# Nanobody mutations against a MerR family transcriptional regulator

The target is a MerR family transcriptional regulator from Solirubrobacterales, possibly a single domain of it.

Target sequence: MEEHITVAEVARRTEFAVSHIRYYERAGLLPHPLRIGRQLRYPISVLDRIRGIAEAREAGLSLAEIRELSELRERLAARRPMAVAHRPAR

Starting nanobody, numbered sequentially along the chain: QVQLVESGGGLVQAGGSLRLSCAASGFTDSIFVTAWYRQAPGKEREWVAAINYIGGSIKYADSVKGRFTISRDNAKNTVYLQMNSLKPEDTAVYYCYVISEENYWGQGTQVTVSA

Here is the predicted structure of the unmutated complex.
């Protein structure tokens, strides 16, 4: 199970405001947080995702283009056809 | 394995020109963005120029507009940075940065511009 950290810790380590983190999450650029106790927590991998978004914004990509990039990356990760290579004989 | 190899750095006098190359190999997926960054001694890394293939745009930092040109040779999977009218303040290590299925940094190539 991936380590989860609070949104406050994400903000501190990335130097993003909590509102920016929540905005990126709602725009589909970050995973949804889990509620653990009274705190919202993100998987620790979100740190690298946020840094990548910041670098892409600096390099001139719009949020729409970064969202499209995220969708393209998801499709690449899912490119294995479910029906073909792994069905057992029945 | 994915590799980004920068080349073309060197020592040049002010007013001179250099052309940097970033050769990408080992990519099994599309490259979406190639950018150049630079880092001078004692300074933070800064963005210089980028080609965005998703939106089809090319952008430059203000400090290099009109002097630097980014371009790509699709057949060689190589991106170039043509640097003209070089100034001592352009002295830095120049890094290639690629956005594909993941984000990748090259090892850097040194550019030194003497007065």
């Amino acid at each position: 199970m991936e380590e989860h950290i609070t949104v406050a810790e994400v903000a501190r380590r990335t130097e993003f405001a909590v509102s920016h983190i929540r905005y990126y999450e709602r725009a589909g650029l970050l995973p949804h947080p889990l509620r653990i106790g009274r705190q919202l927590r993100y998987p620790i991998s979100v740190l690298d995702r946020i840094r990548g978004i910041a670098e892409a914004r600096e390099a001139g990509l719009s949020l729409a283009e970064i969202r499209e990039l995220s969708e393209l990356r998801e499709r690449l990760a899912a490119r294995r056809p479910m029906a073909v290579a792994h069905r057992p004989a029945r | 394995q994915v590799q980004l190899v920068e080349s073309g750095g060197g020592l040049v006098q002010a007013g001179g020109s250099l052309r940097l190359s970033c050769a990408a190999s080992g990519f099994t997926d599309s490259i979406f963005v190639t950018a150049w960054y630079r880092q001078a001694p004692g300074k933070e890394r800064e963005w210089v120029a980028a080609i965005n293939y998703i939106g089809g745009s090319i952008k430059y930092a203000d400090s290099v507009k009109g002097r630097f040109t980014i371009s790509r040779d699709n057949a060689k999977n190589t991106v170039y940075l043509q640097m003209n009218s070089l100034k001592p303040e352009d002295t830095a290590v120049y890094y290639c940065y690629v956005i594909s299925e993941e984000n990748y940094w090259g090892q850097g190539t040194q550019v030194t511009v003497s007065a």

All structures and binding outcomes here are computed predictions, not laboratory measurements.

## Round 1: G55L

The starting nanobody is the first template, and it has no reliable placement on the target from which to read contacts. G55L replaces a flexible CDR2 glycine with leucine. Predicted affinity decreases. The mutant cannot be placed either, so the cause is unclear.

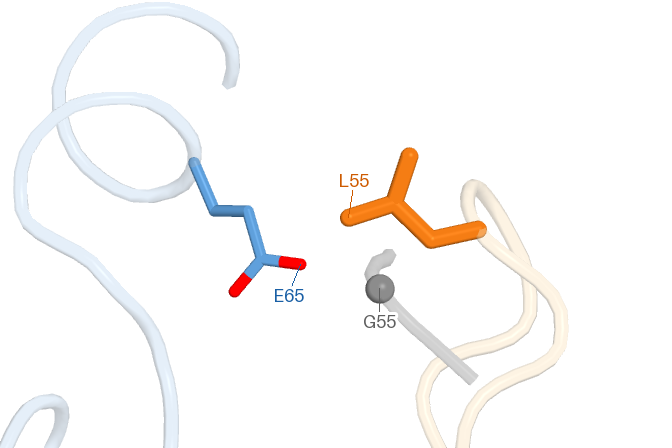
Binder mutation G55L, with the old residue in gray, the new one in orange and target E65 in blue. These views use one predicted model apiece and draw its polar contacts as dashes; the text goes by what most predictions agree on, which may be fewer bonds.

## Round 2: D29Y, V33S and Y97R

D29Y and V33S in CDR1 accompany Y97R in CDR3, all at positions without defined contacts. The combination underperforms in silico. No dependable complex emerges, and the three effects cannot be separated.

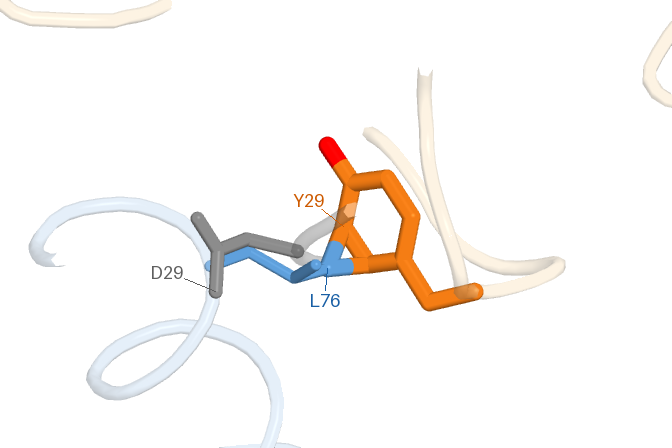
D29Y beside target L76, with the template overlaid on the mutant's pose.

## Round 3: F32I and N52L

F32I removes a CDR1 aromatic ring, while N52L makes a polar CDR2 position hydrophobic. Neither original residue has a known partner. The pair is predicted to bind worse, and the uncertain structure offers no explanation.

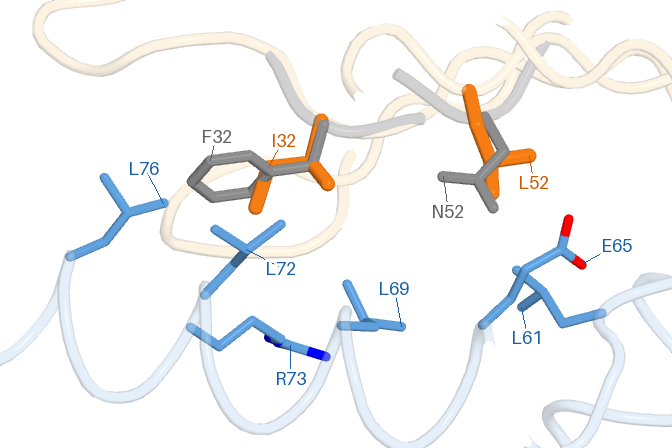
F32I and N52L, overlaid near target L61, E65, L69, L72, R73 and L76.

## Round 4: N103Q

N103Q lengthens a CDR3 amide side chain, whose contacts are unknown, by one carbon. This is expected to reduce affinity. The binding mode remains unresolved.

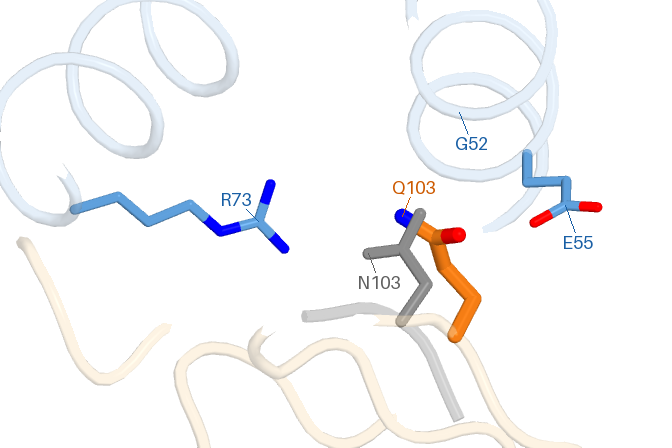
N103Q with target G52, E55 and R73.

## Round 5: I99E

I99E puts a negative charge in place of a hydrophobic CDR3 residue with no assigned partner. The mutation is predicted to diminish binding, and there are no trustworthy contacts to show why.

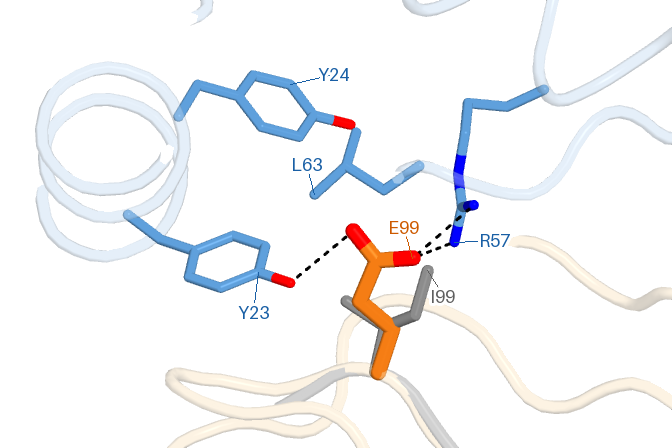
I99E, overlaid near target Y23, Y24, R57 and L63.

## Round 6: D29N, I54A and Y97D

D29N neutralizes a CDR1 charge, I54A trims a CDR2 side chain, and Y97D adds an acid to CDR3. Their original contacts are undefined. Predicted affinity decreases, again without an interpretable complex, and the starting nanobody stays the template.

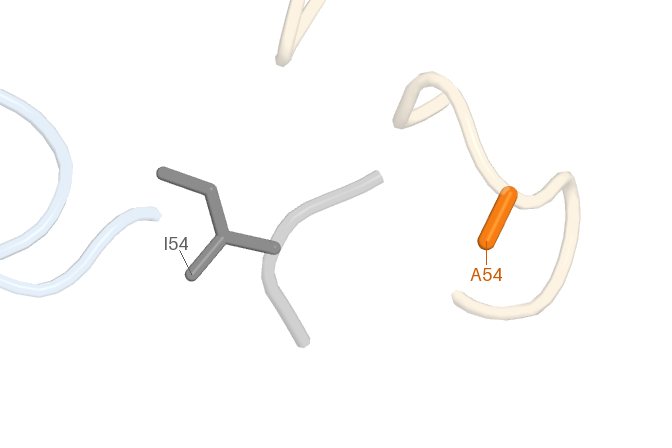
I54A in overlay, with no target residue near enough to draw.

## Round 7: S30P and E101M

S30P introduces proline into CDR1, and E101M exchanges a CDR3 acid for methionine. Neither old residue has established contacts. Together they are predicted to boost binding, and the double mutant becomes the template.

The nanobody now takes a defined position: P30 rests against target L76, and M101 against target R73, L76 and A77. Proline may stiffen its loop while methionine covers a largely nonpolar patch of helix, but neither can be credited alone.

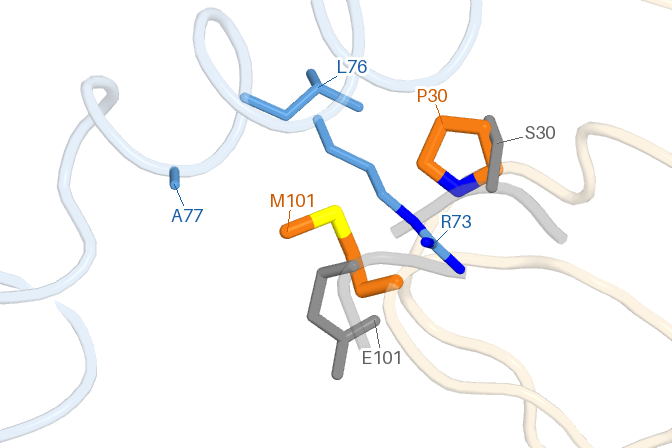
S30P and E101M with target R73, L76 and A77.

## Round 8: N52Y

N52Y enlarges a CDR2 asparagine that lies against target L61 and hydrogen-bonds to target E65. The mutant outperforms the template in silico and replaces it.

Y52 contacts target L61 and E65, and hydrogen-bonds to the E65 backbone and to E68. Binder F32 also gains contact with target R73. Tyrosine probably suits this mixed surface by offering a ring to the leucine and a hydroxyl to the polar groups nearby.

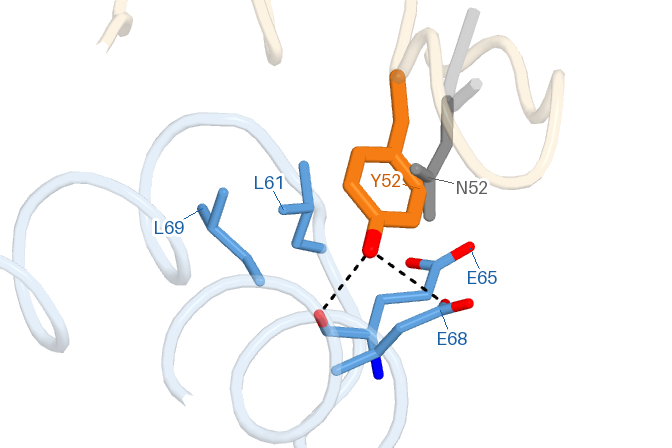
N52Y with target L61, E65, E68 and L69.

## Round 9: S57R

S57R places arginine where a CDR2 serine hydrogen-bonds to target E65. It is expected to reduce affinity, so serine stays.

R57 forms a salt bridge with E65, but binder F32 loses its contact with target R73. The bulkier residue may shift the interface at a cost that the charge pair does not repay.

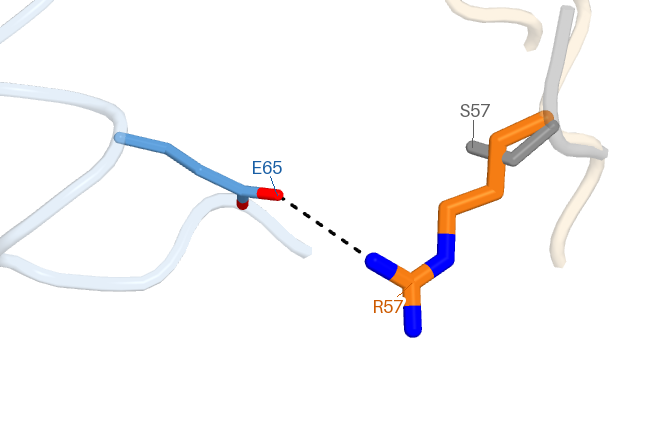
S57R beside target E65, with the template overlaid on the mutant's pose.

## Round 10: V33T

V33 in CDR1 sits against target L61, and V33T swaps one of its methyl groups for a hydroxyl. The mutant is predicted to bind worse and can no longer be placed reliably. Since the shapes are similar, a polar group beside the leucine is a plausible cause.

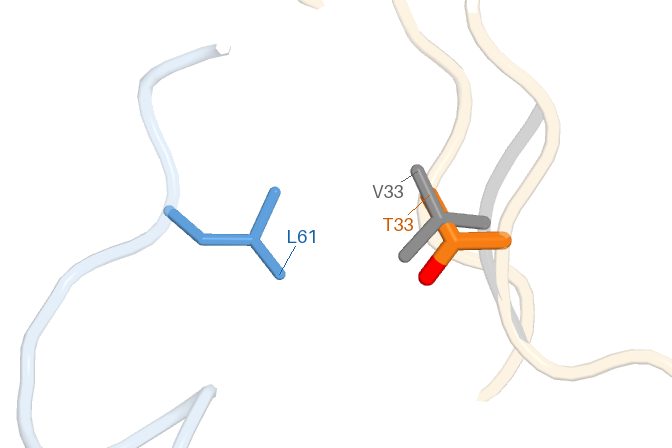
V33T with target L61.

## Round 11: Y52F and S100N

Y52F removes the hydroxyl from the tyrosine that meets target L61, E65 and E68. S100N enlarges a CDR3 serine whose backbone hydrogen-bonds to target R73. Predicted affinity decreases sharply.

The complex becomes uncertain. Lost tyrosine hydrogen bonds or a disturbed CDR3 loop could each be responsible.

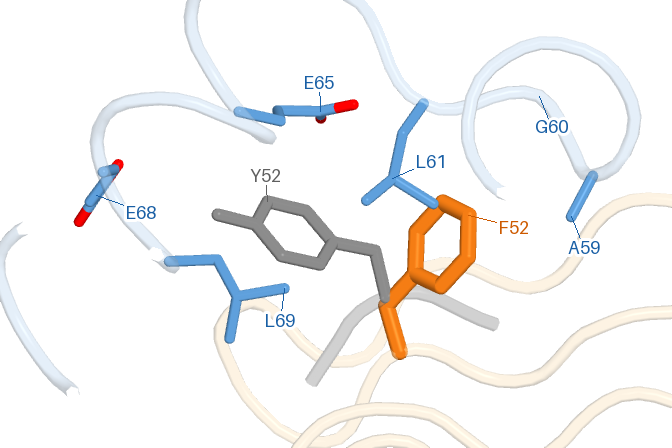
Y52F with target A59, G60, L61, E65, E68 and L69.

## Round 12: P30Q

P30Q substitutes glutamine for the CDR1 proline, which only grazes target L76 in the current template. The mutant underperforms by a wide margin in silico and has no settled position. So large an effect from so light a contact suggests that proline mainly shapes the loop.

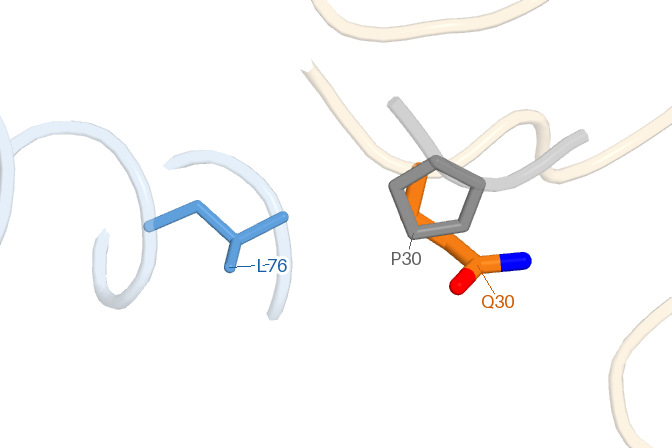
P30Q with target L76.

## Round 13: V33I and S100D

V33I adds a carbon to the side chain touching target L61. S100D puts an acid where the binder backbone bonds to target R73. The pair is predicted to diminish binding greatly.

No reliable contacts remain to read. Crowding at position 33 or a poorly accommodated aspartate might contribute, although neither is tested alone.

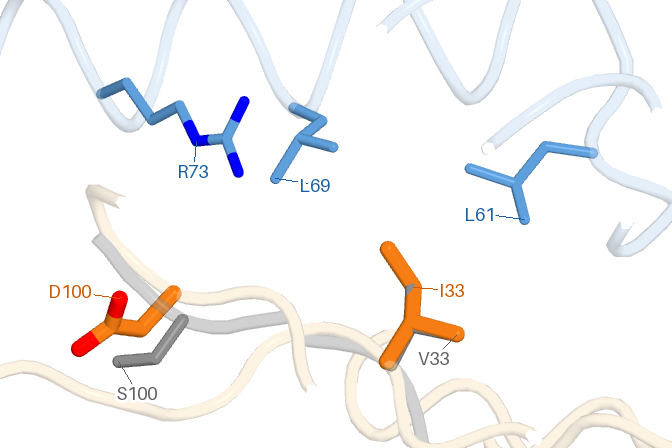
V33I and S100D with target L61, L69 and R73.

## Round 14: Y52P

Y52P puts proline in place of the tyrosine bridging target L61, E65 and E68. This design is predicted to bind far worse, and its placement is doubtful. Proline lacks the aromatic ring and hydroxyl, and may also distort CDR2.

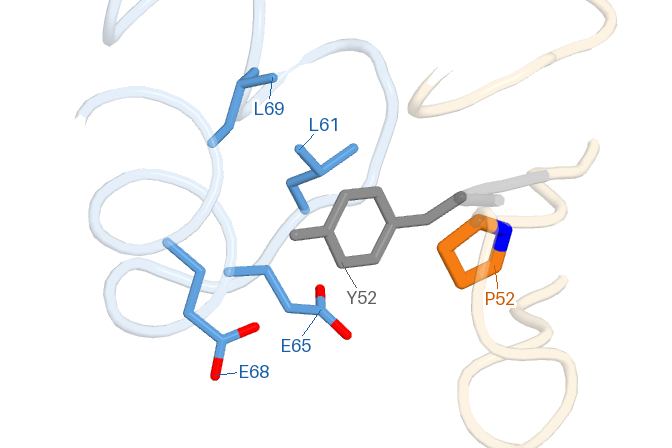
Y52P with target L61, E65, E68 and L69.

## Round 15: Y52K

Y52K replaces the same tyrosine with a positive charge near target E65 and E68. It is expected to reduce affinity substantially and yields no dependable complex. Opposite charge apparently cannot substitute for tyrosine's shape and hydrogen bonds. The round 8 design remains the template.

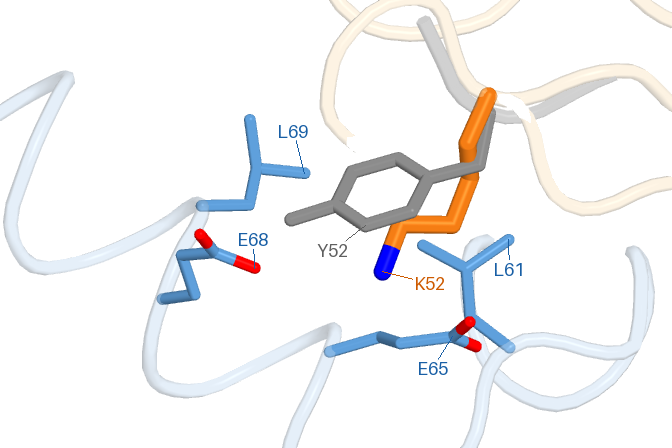
Y52K overlaid on the template's pose, with target L61, E65, E68 and L69.

## Round 16: Y97K

Y97K replaces a CDR3 tyrosine that hydrogen-bonds to target E55. Predicted affinity increases, and the mutation is carried forward.

K97 only brushes target E55 and E58, so direct contacts explain little. Longer-range attraction to these acids is a possible reason. The similarly charged Y97R in round 2 comes with other mutations on a different template, so it does not test this idea.

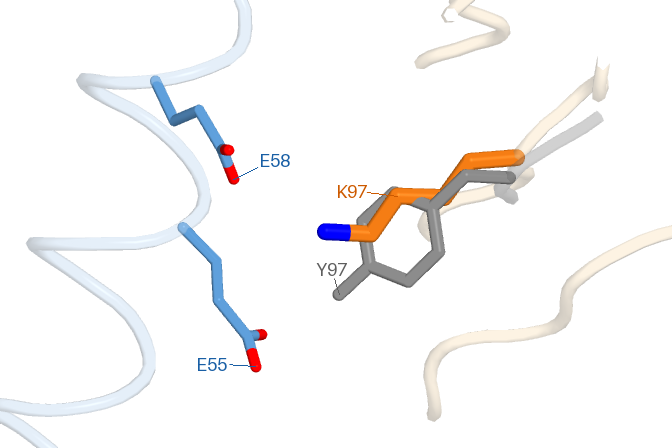
Y97K with target E55 and E58.

## Round 17: I54V, G55T and N103S

I54V shortens a CDR2 residue lying against target E68 and L72. G55T adds a side chain where glycine makes no consistent contact, and N103S shrinks a CDR3 residue that hydrogen-bonds to target E55. The combination is expected to enhance affinity and is kept.

V54 and S103 preserve their predecessors' contacts, while T55 lightly touches target E65 and E68. Binder Y52 now also rests against target E68, and binder K97 settles against target E55 in a salt bridge. The mutations may let their neighbours fit more closely, though their individual shares are unknown.

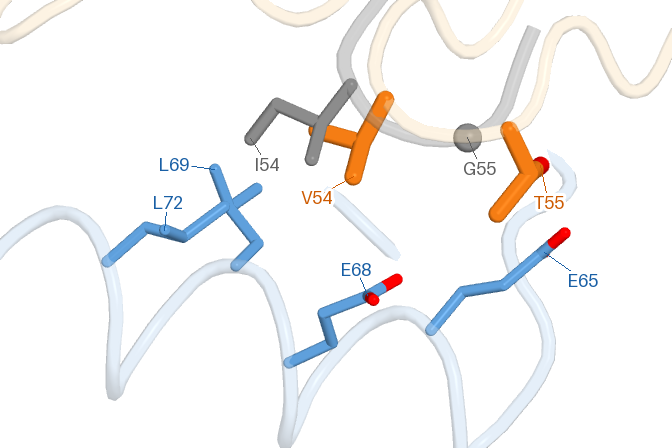
I54V and G55T with target E65, E68, L69 and L72.

## What the predictions favor

The best design carries S30P, N52Y, I54V, G55T, Y97K, E101M and N103S. It is predicted to bind far better than the starting nanobody, with moderate confidence in the modelled interface.

Final sequence: QVQLVESGGGLVQAGGSLRLSCAASGFTDPIFVTAWYRQAPGKEREWVAAIYYVTGSIKYADSVKGRFTISRDNAKNTVYLQMNSLKPEDTAVYYCKVISMESYWGQGTQVTVSA

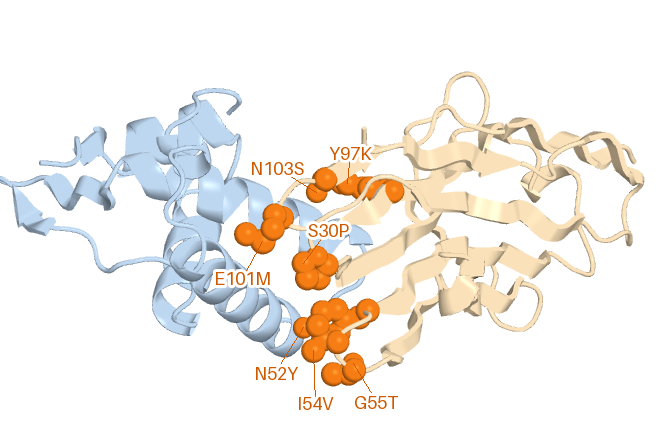
The final complex, with the target pale blue, the binder pale orange and side chains that differ from the start as orange spheres.

The predictions favor nonpolar cover for the target's leucines. Binder V33 meets target L61, F32 spans L69, L72 and L76, and V54 touches L72. Binder P30 and M101 both reach target L76, and proline's rigidity probably matters as well. At binder position 52, tyrosine is preferred for its combination of packing and hydrogen bonding.

Around these contacts, the target's acids take basic or small polar partners. Target E55 pairs with binder K97 and S103, with I99 packed alongside. Target E58 meets framework R45 and Y37, and target E65 meets binder S57 and K59. Binder W47 covers target A59 and G60, binder D29 forms a salt bridge with target R80, and the binder's S100 backbone bonds to target R73. Several of these roles rest on the modelled structure alone.

The predictions disfavor proline or lysine at binder position 52, glutamine at 30, threonine at 33 and arginine at 57, as well as the pairs Y52F with S100N and V33I with S100D. Added positive charge appears useful near target E55, but not where it disrupts existing packing.